# Designing a minibinder for 8-oxo-dGTP diphosphatase

The target is 8-oxo-dGTP diphosphatase from Capsulimonas.

Target sequence: MNIAIAIIKHPKDDRILIAQRKADVHLANFWEFPGGKCHPGETLRQAVRRETREEVGLEIDILEEWNSITHDYPGRTVTLFPFLCRALSDDARPLGNGKVAWVTVAELPNYEFPEANAPLIRRLLRSTVLTAAAV

Starting binder sequence: SDEEDSRELRGYARRLEALVDRGASEDDFIALFAEFGRYVLRQGRKVREEPTPERVERFEKAKVALKLVYFFILLGFPPELVERVKRVYREIV

Folding the sequences together gives this model.
């Protein structure tokens, strides 16, 4: 199962967009990045743009594609395809979720994410750790 | 001195980068984390003794960096090693 994920930077700074799941008993209050499966005939880049519009109401420029992340669940394998993006505006709306937030990477430890996102969170933290200490 | 303390902080950044680049052992990361934690405690004591703008800024930067390293380790290490890191962090925070 292939999932396109949008890592969306704010149009004017380095904050990134996260969205909180609606009240779902299994993952209630967990945060995530916009994304989803491709429709038939859809590329991953098309899917990430469509999911972003549907979930948070933003248009994006795709800046780069990051290495995929594979996570094994009982009975299935999920592969995340992260795309680094920049939003064209900052008026994100919670269209398919409970809340949205623009956060700095330094703030990410204050939020809970599903286990499958750990490698992605770790990658985001690595960049900022090196920058924060370099000053 | 403030200059020496600032140089030491930059040194931790370079040492962390080196460990990440070469794929160093978990024990190396935990040792560096503990050493950096003691540095952060020293900076906190300096702020309590005399809270100059330079000391406050350096202390705040060091705390943010330590927290980020902590979470970087938590997300990447086996559970048994994570408990060692949590114990060290609680002693600092």
């Amino acid at each position: 199962m292939n999932i396109a994920i949008a890592i969306i930077k704010h149009p004017k700074d380095d904050r990134i967009l996260i969205a909180q799941r609606k009240a779902d008993v299994h993952l209630a209050n967990f945060w995530e990045f916009p994304g989803g499966k491709c429709h038939p005939g859809e590329t991953l880049r098309q899917a990430v743009r469509r999911e972003t519009r549907e979930e948070v109401g933003l248009e994006i420029d795709i800046l780069e594609e990051w290495n995929s992340i594979t996570h094994d669940y009982p009975g299935r394998t999920v592969t995340l395809f992260p795309f680094l993006c920049r939003a064209l505006s900052d008026d994100a709306r919670p269209l398919g979720n409970g809340k949205v937030a623009w956060v700095t990477v330094a703030e990410l430890p204050n939020y809970e994410f599903p286990e499958a996102n750990a490698p992605l969170i770790r990658r985001l933290l690595r960049s900022t750790v090196l920058t924060a200490a370099a000053v | 001195s403030d200059e020496e303390d600032s140089r030491e902080l930059r040194g931790y950044a370079r040492r962390l980068e080196a460990l990440v680049d070469r794929g160093a052992s978990e024990d190396d990361f935990i040792a560096l984390f503990a050493e950096f934690g003691r540095y952060v405690l020293r900076q906190g004591r300096k702020v309590r003794e005399e809270p100059t703008p330079e000391r406050v800024e350096r202390f705040e930067k060091a705390k943010v960096a330590l927290k980020l390293v902590y979470f970087f380790i938590l997300l990447g290490f086996p559970p048994e090693l994570v408990e060692r890191v949590k114990r060290v962090y609680r002693e600092i925070v």

Every structure and binding effect described here is predicted by computation, not measured in a laboratory.

## Helix 3 and the end of helix 1

Q: Each candidate carries substitutions in the template, the best binder so far. In the starting binder's helix 3, Phe72 lies against target Arg122 and Arg126, with a backbone hydrogen bond to Arg122, while Leu75 meets target Ile121 and Arg122. Does Phe72Arg/Leu75Ile reduce predicted affinity?

A: Yes, it seems to decrease, and no reliable binding pose emerges. Placing an arginine beside two target arginines may cause repulsion, although Ile75 could share the blame.

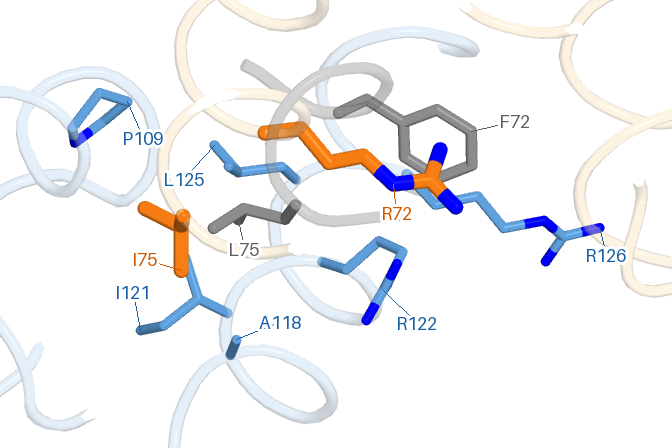
Phe72Arg/Leu75Ile near target Ile121, Arg122 and Arg126, with old side chains gray, new ones orange and target residues blue. Throughout, dashed lines are the polar contacts of just the one model drawn; the text follows the consensus of the predictions, so the two can differ.

Q: Binder Leu68, also in helix 3, nestles against target Ala106, Thr128 and Val129, and Phe72 covers the two target arginines. Would Leu68Met/Phe72Leu make a stronger or a weaker candidate?

A: Weaker, the prediction suggests, with no dependable placement on the target. Both replacements are hydrophobic, so shape probably matters as well as greasiness. Their separate effects are unknown.

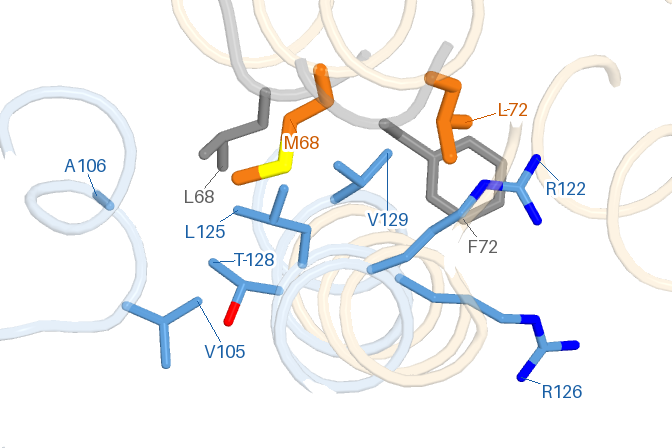
Leu68Met/Phe72Leu laid onto the earlier design's pose, near target Ala106, Arg122, Arg126 and Val129.

Q: Binder Val64, a turn earlier in helix 3, only grazes target Ala106. Is the Val64Met variant expected to bind less well than the template?

A: No, about as well. Methionine also just brushes Ala106, so its extra length apparently finds little to hold. The template keeps valine.

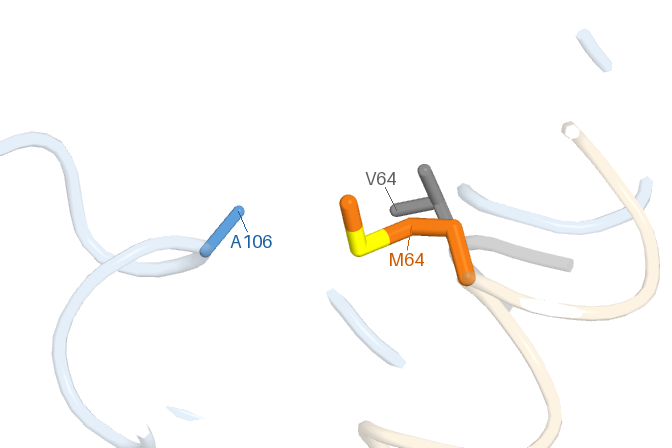
Val64Met beside target Ala106.

Q: In binder helix 1, Asp21 makes faint contact with target Arg126. Does Asp21Glu impair predicted binding?

A: No, binding is left much as it was. Glutamate retains the negative charge and stays at the fringe of Arg126, which may explain the lack of change. Asp21 stays.

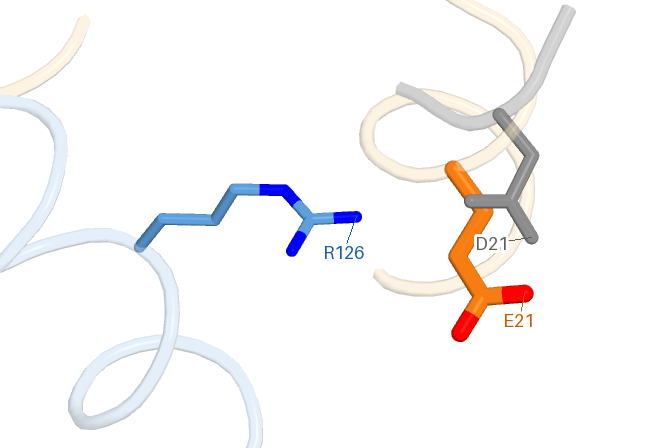
Asp21Glu beside target Arg126.

Q: Binder Phe72 rests its ring against target Arg122 and Arg126. Is Phe72Gln, on its own, a good or a bad idea for binding?

A: A bad idea: predicted binding drops and the pose becomes uncertain. Arginine offers a hydrocarbon stem and a flat charged tip, both good partners for an aromatic ring. Small, polar glutamine probably cannot cover them as well.

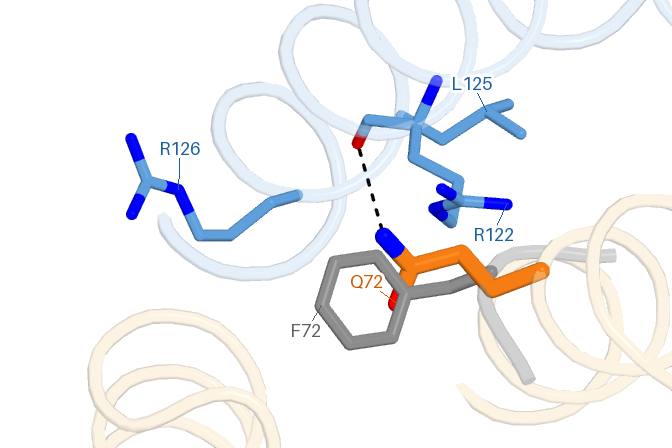
Phe72Gln among target Arg122, Leu125 and Arg126.

Q: The neighbouring binder residue, Phe71, leans on target Pro109. Does Phe71Lys weaken modelled binding?

A: No, it strengthens it greatly, and this candidate becomes the template. Lys71 keeps Pro109 and also reaches target Leu125. Helix 1 contacts shift too: binder Ala13 trades target Ala133 for Val129 and Leu130, and binder Glu17 picks up target Arg126. Lysine's flexible hydrocarbon stem may fit where a rigid ring is awkward, letting the whole binder settle better.

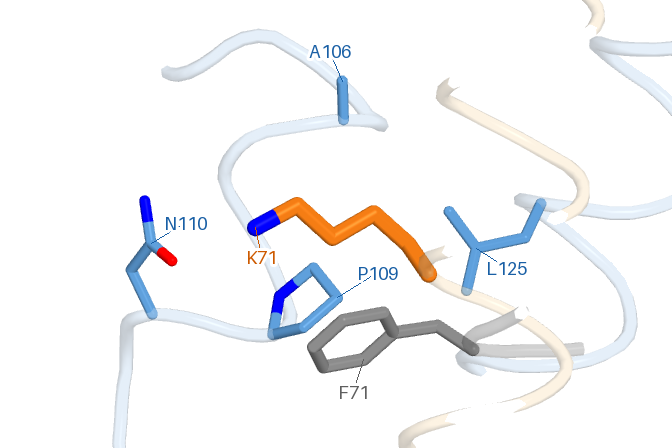
Phe71Lys near target Ala106, Pro109, Asn110 and Leu125.

## Around target Val129 and the arginine pair

Q: Binder Ala13 now sits against target Val129 and Leu130, and binder Leu68 against target Ala106, Thr128 and Val129. Does Ala13Arg/Leu68Gln reduce predicted affinity?

A: Yes, it seems to fall sharply, leaving no convincing pose. One substitution brings bulk and charge to a close nonpolar contact, and the other makes a hydrophobic contact polar. Either could be responsible.

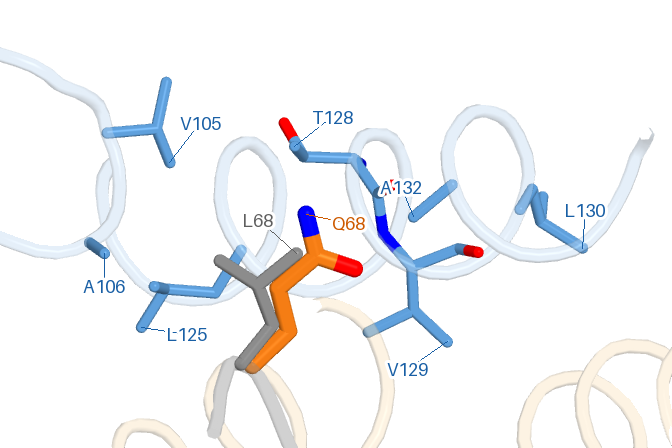
The Leu68Gln part of the candidate laid onto the earlier design's pose, near target Ala106, Thr128 and Val129.

Q: With binder Leu68 tucked among target Ala106, Thr128 and Val129, would Leu68Phe alone give a stronger or a weaker candidate?

A: Much weaker, by prediction, and the binder has no trustworthy position. Phenylalanine is hydrophobic but broad and rigid. The site seems to suit leucine's particular size and branching, which also fits the paired methionine and glutamine results.

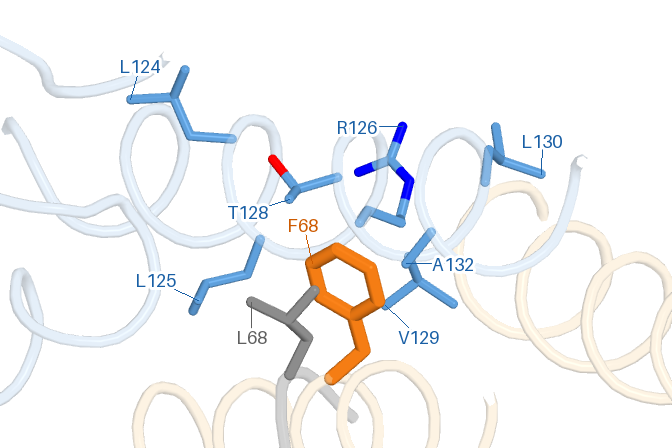
Leu68Phe laid onto the earlier design's pose, near target Leu125, Thr128, Val129 and Ala132.

Q: In this template, binder Phe72 spans target Arg122, Leu125 and Arg126 and retains the backbone hydrogen bond to Arg122. Is the Phe72Ile variant expected to bind less well?

A: Yes, less well. Ile72 keeps the hydrogen bond and the contacts with Arg122 and Leu125, but lets go of Arg126. Binder Leu68 loses target Ala106, and Lys71 loses target Leu125. There are gains: binder Asp21 forms a salt bridge with Arg126, Val20 touches Arg122, and Leu75 adds a backbone hydrogen bond to Arg122. These apparently do not make up for a ring that covers both arginines.

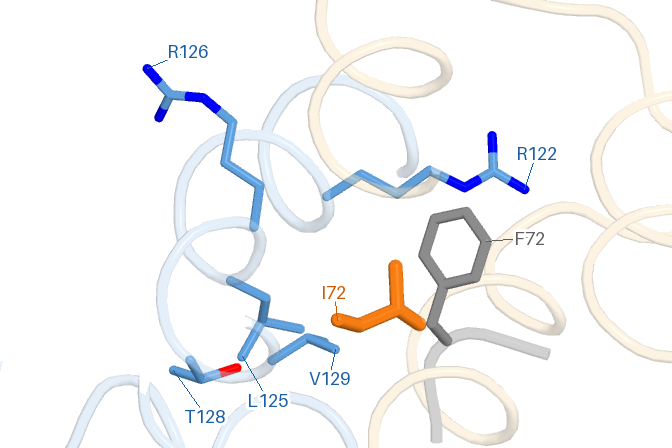
Phe72Ile near target Arg122, Leu125 and Arg126.

Q: Binder Lys61, in helix 3, touches the target's last residue, Val135, while Phe72 lies across target Arg122, Leu125 and Arg126. Does Lys61Tyr/Phe72Gln impair predicted binding?

A: Yes, severely, and no credible pose remains. Phe72Gln is already unfavorable alone in the starting binder, so this says little about tyrosine at position 61.

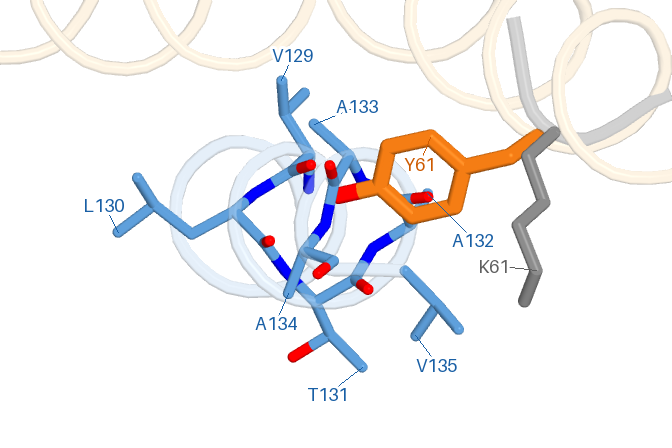
The Lys61Tyr part of the candidate laid onto the earlier design's pose, near target Ala132, Ala133, Ala134 and Val135.

Q: Binder Ala13 presents just a methyl group to target Val129 and Leu130. Is Ala13Val a good or a bad idea?

A: A very bad one, as modelled: binding drops steeply and the placement is unresolved. The helices probably approach too closely here for anything much larger than alanine, consistent with the earlier arginine candidate. Valine is also less comfortable in a helix.

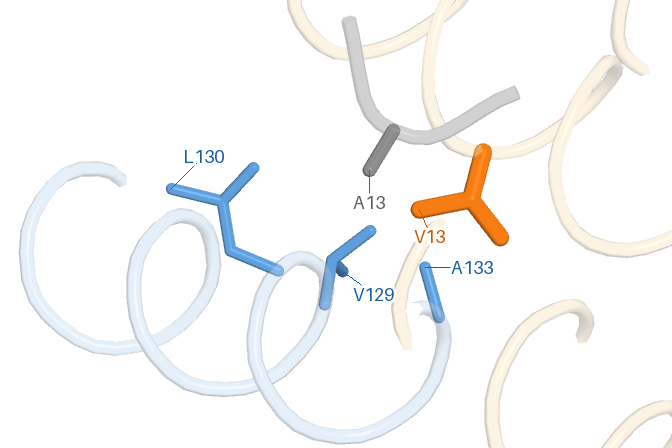
Ala13Val facing target Val129, Leu130 and Ala133.

Q: Binder Leu75 contacts target Ile121 and Arg122, whereas Val88, in helix 4, has no lasting contact with the target. Does Leu75Glu/Val88Ala weaken predicted binding?

A: Yes, greatly, and no reliable pose is found. Glutamate might seem a natural partner for Arg122, but it removes a hydrophobic surface next to Ile121. Ala88 could also loosen the binder's own fold, so the cause remains open.

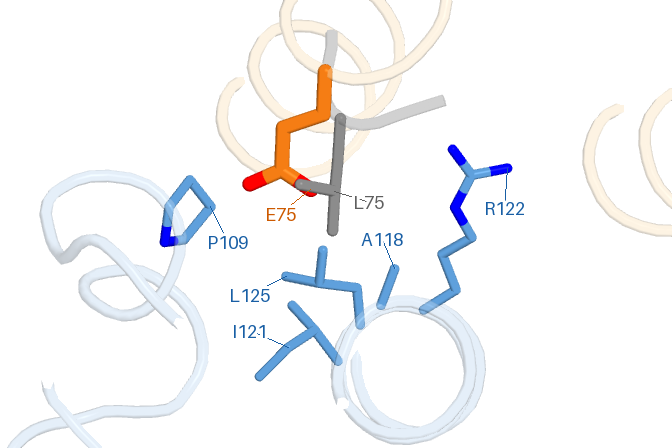
The Leu75Glu part of the candidate near target Ile121, Arg122 and Leu125.

## Along the face of helix 3

Q: Binder Lys71 touches target Pro109 and Leu125, and Phe72 touches target Arg122, Leu125 and Arg126. Does Lys71Leu/Phe72Trp reduce predicted affinity?

A: No, it seems to rise greatly, making this the new template. Leu71 holds both of lysine's partners and adds target Ala106. Trp72 preserves the contacts of phenylalanine, including the backbone hydrogen bond, although binder Leu75 slips off target Ile121. Leucine plausibly suits its nonpolar neighbours, and tryptophan offers the arginines a wider aromatic face. Neither is tested alone, so the credit belongs to the pair.

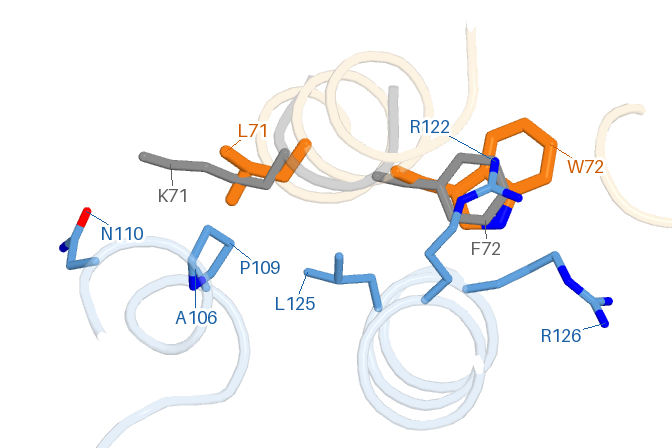
Lys71Leu/Phe72Trp near target Ala106, Pro109, Arg122, Leu125 and Arg126.

Q: Binder Ala65 lightly brushes target Val129 and Ala132, and Phe77, in a binder loop, skims target Arg122. Would Ala65Ser/Phe77Asn be a stronger or a weaker candidate?

A: Far weaker, the prediction says, with no well-defined pose. Such slight contacts do not explain so large a loss. Both substitutions add polarity and might disturb the binder's internal packing.

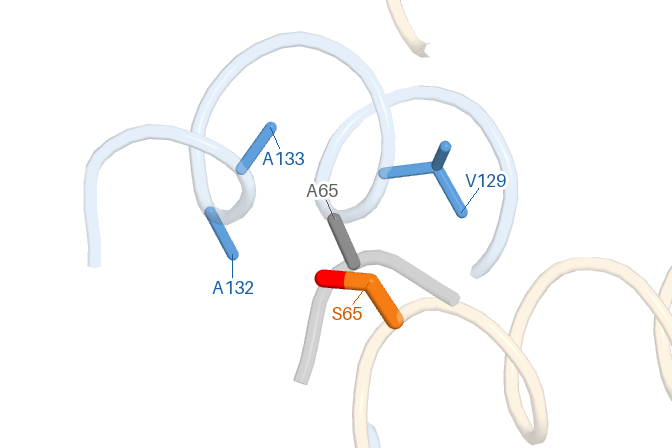
The Ala65Ser part of the candidate near target Val129, Ala132 and Ala133.

Q: Binder Lys61 meets target Val135, and Leu71 fits against target Ala106, Pro109 and Leu125. Is the Lys61Glu/Leu71Val variant expected to bind less well than the template?

A: Yes, far less well, and its position on the target is uncertain. Valine may be too short to span what leucine reaches. Glutamate also reverses the charge beside the end of the target chain, and the two effects cannot be separated.

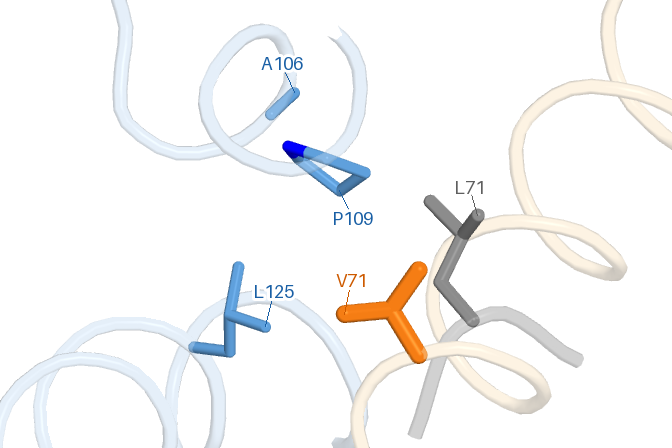
The Leu71Val part of the candidate near target Ala106, Pro109 and Leu125.

Q: Binder Lys61 rests on target Val135, and Ala65 lies just within reach of target Val129 and Ala132. Does Lys61Arg/Ala65Arg impair predicted binding?

A: Yes, heavily, again without a dependable pose. The change at 61 keeps the charge, while the one at 65 puts a long side chain where space may be scarce. Crowding at 65 is a reasonable guess, but this pair does not isolate it.

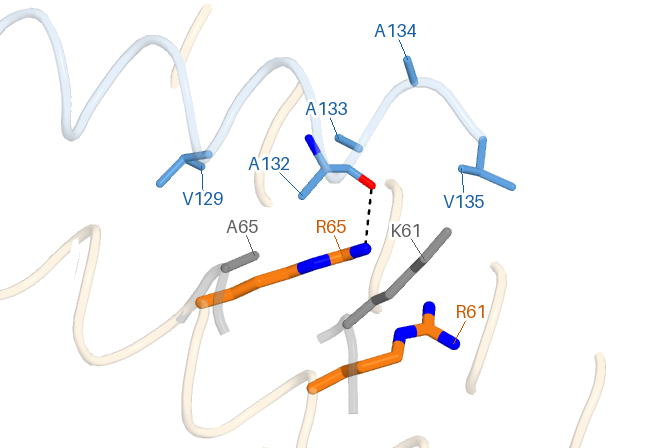
Lys61Arg/Ala65Arg near target Val129, Ala132 and Val135.

Q: In the current template, binder Val64 makes only glancing contact with target Ala132. Is Val64Leu a good or a bad idea?

A: A good idea: predicted affinity rises, and this candidate becomes the template. Leu64 sits firmly against Ala132. Leucine reaches farther than valine and favors a helix, which may both help. Length alone is probably not the explanation, since methionine changes little in the starting binder, where this position grazes target Ala106 instead.

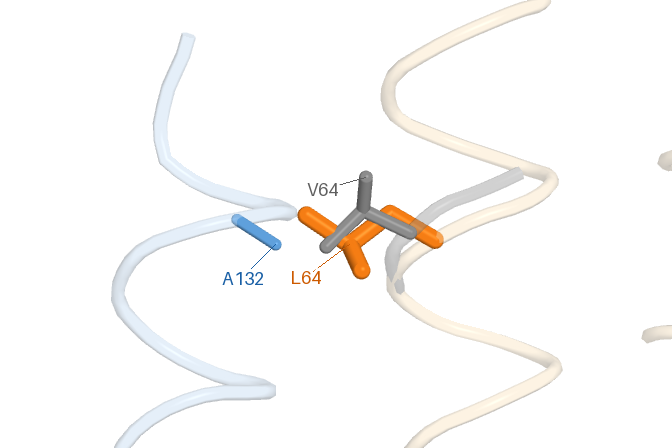
Val64Leu beside target Ala132.

## Where helices 1 and 3 meet the target

Q: Binder Leu16, in helix 1, lies against target Val129. Does Leu16Phe weaken modelled binding?

A: No, it looks essentially unaffected. Phe16 keeps Val129 and adds target Arg126. Binder Ser6 gains target Val135, Ala13 gains Val129, and Asp21 forms a salt bridge with Arg126. The ring seems to be accommodated, but the extra contacts bring no clear benefit, for reasons they do not reveal. Leu16 stays.

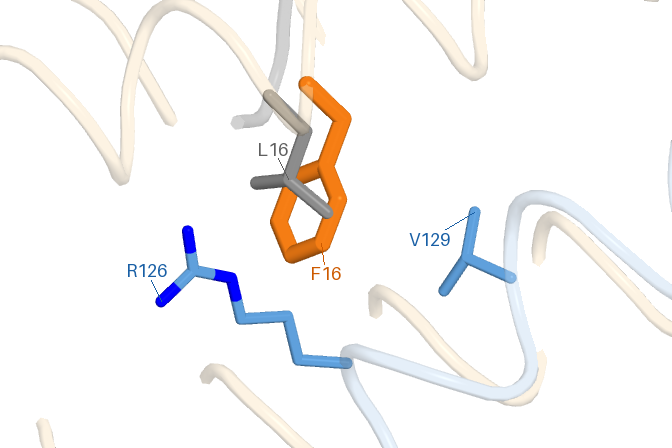
Leu16Phe near target Arg126 and Val129.

Q: Binder Val69 touches target Val129, and Leu71 covers target Ala106, Pro109 and Leu125. Does Val69Ile/Leu71Gln reduce predicted affinity?

A: Yes, it seems to decrease, so the template stands. Ile69 still meets Val129, and binder Leu75 regains target Ile121. Gln71 keeps Pro109 and Leu125 but loses Ala106. Like lysine, it is a polar side chain that misses part of the nonpolar patch leucine covers. That is a likely cost, though Ile69 may contribute.

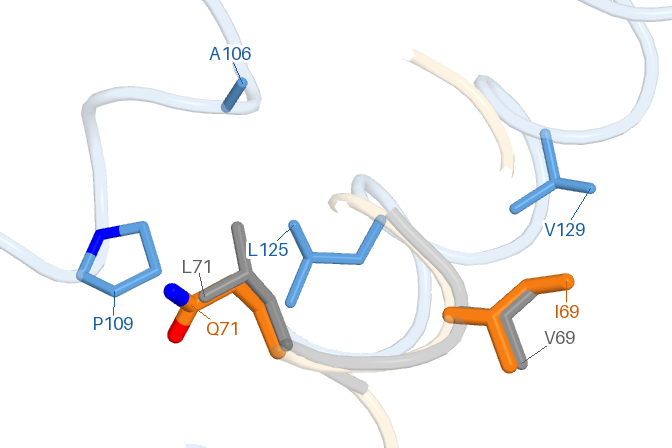
Val69Ile/Leu71Gln near target Ala106, Pro109, Leu125 and Val129.

## The resulting interface

The best design overall is the Val64Leu candidate, which differs from the start by Val64Leu/Phe71Leu/Phe72Trp. It is predicted to bind far better than the starting binder, and its interface is modelled with confidence.

Final binder sequence: SDEEDSRELRGYARRLEALVDRGASEDDFIALFAEFGRYVLRQGRKVREEPTPERVERFEKAKLALKLVYLWILLGFPPELVERVKRVYREIV

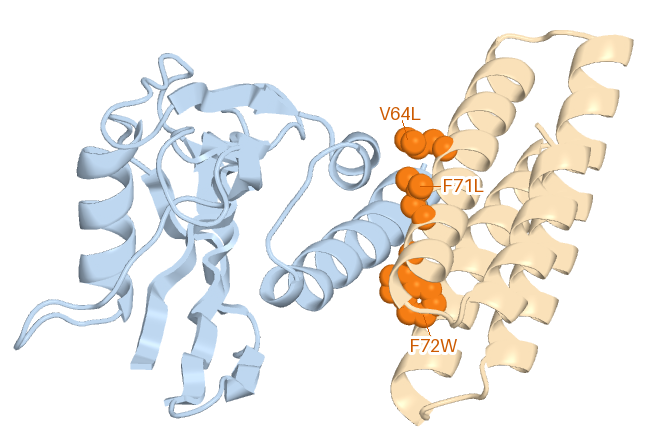
The whole final complex, with the target pale blue, the binder pale orange and side chains that differ from the start shown as orange spheres.

## What this target wants

The predictions favor a largely hydrophobic face on binder helix 3, shaped closely to the target. Position 72 wants an aromatic ring across target Arg122, Leu125 and Arg126, with tryptophan in the best design. Position 71 does best with leucine, in company with Trp72, against target Ala106, Pro109 and Leu125. Lysine there is also much preferred to the original phenylalanine. Leucine is favored at 68, against target Ala106, Thr128 and Val129, and at 64, against target Ala132. Binder Lys61, Val69 and Leu75 complete this face, touching target Val135, Val129 and Arg122 respectively, though none is varied alone.

On helix 1, the predictions favor tiny Ala13 beside target Leu130, while position 16 accepts leucine or phenylalanine against target Val129. In the final model, binder Glu17 forms a salt bridge with target Arg126, Val20 touches the same arginine, and Leu9 and Arg10 meet target Ala133 and Ala134.

The computed outcomes argue against enlarging Ala13, putting a bulky ring at 68, or giving up the aromatic ring at 72. More tentatively, because the evidence comes from paired substitutions, they discourage valine or glutamine at 71, polar residues at 68 and 75, and replacing Ala65.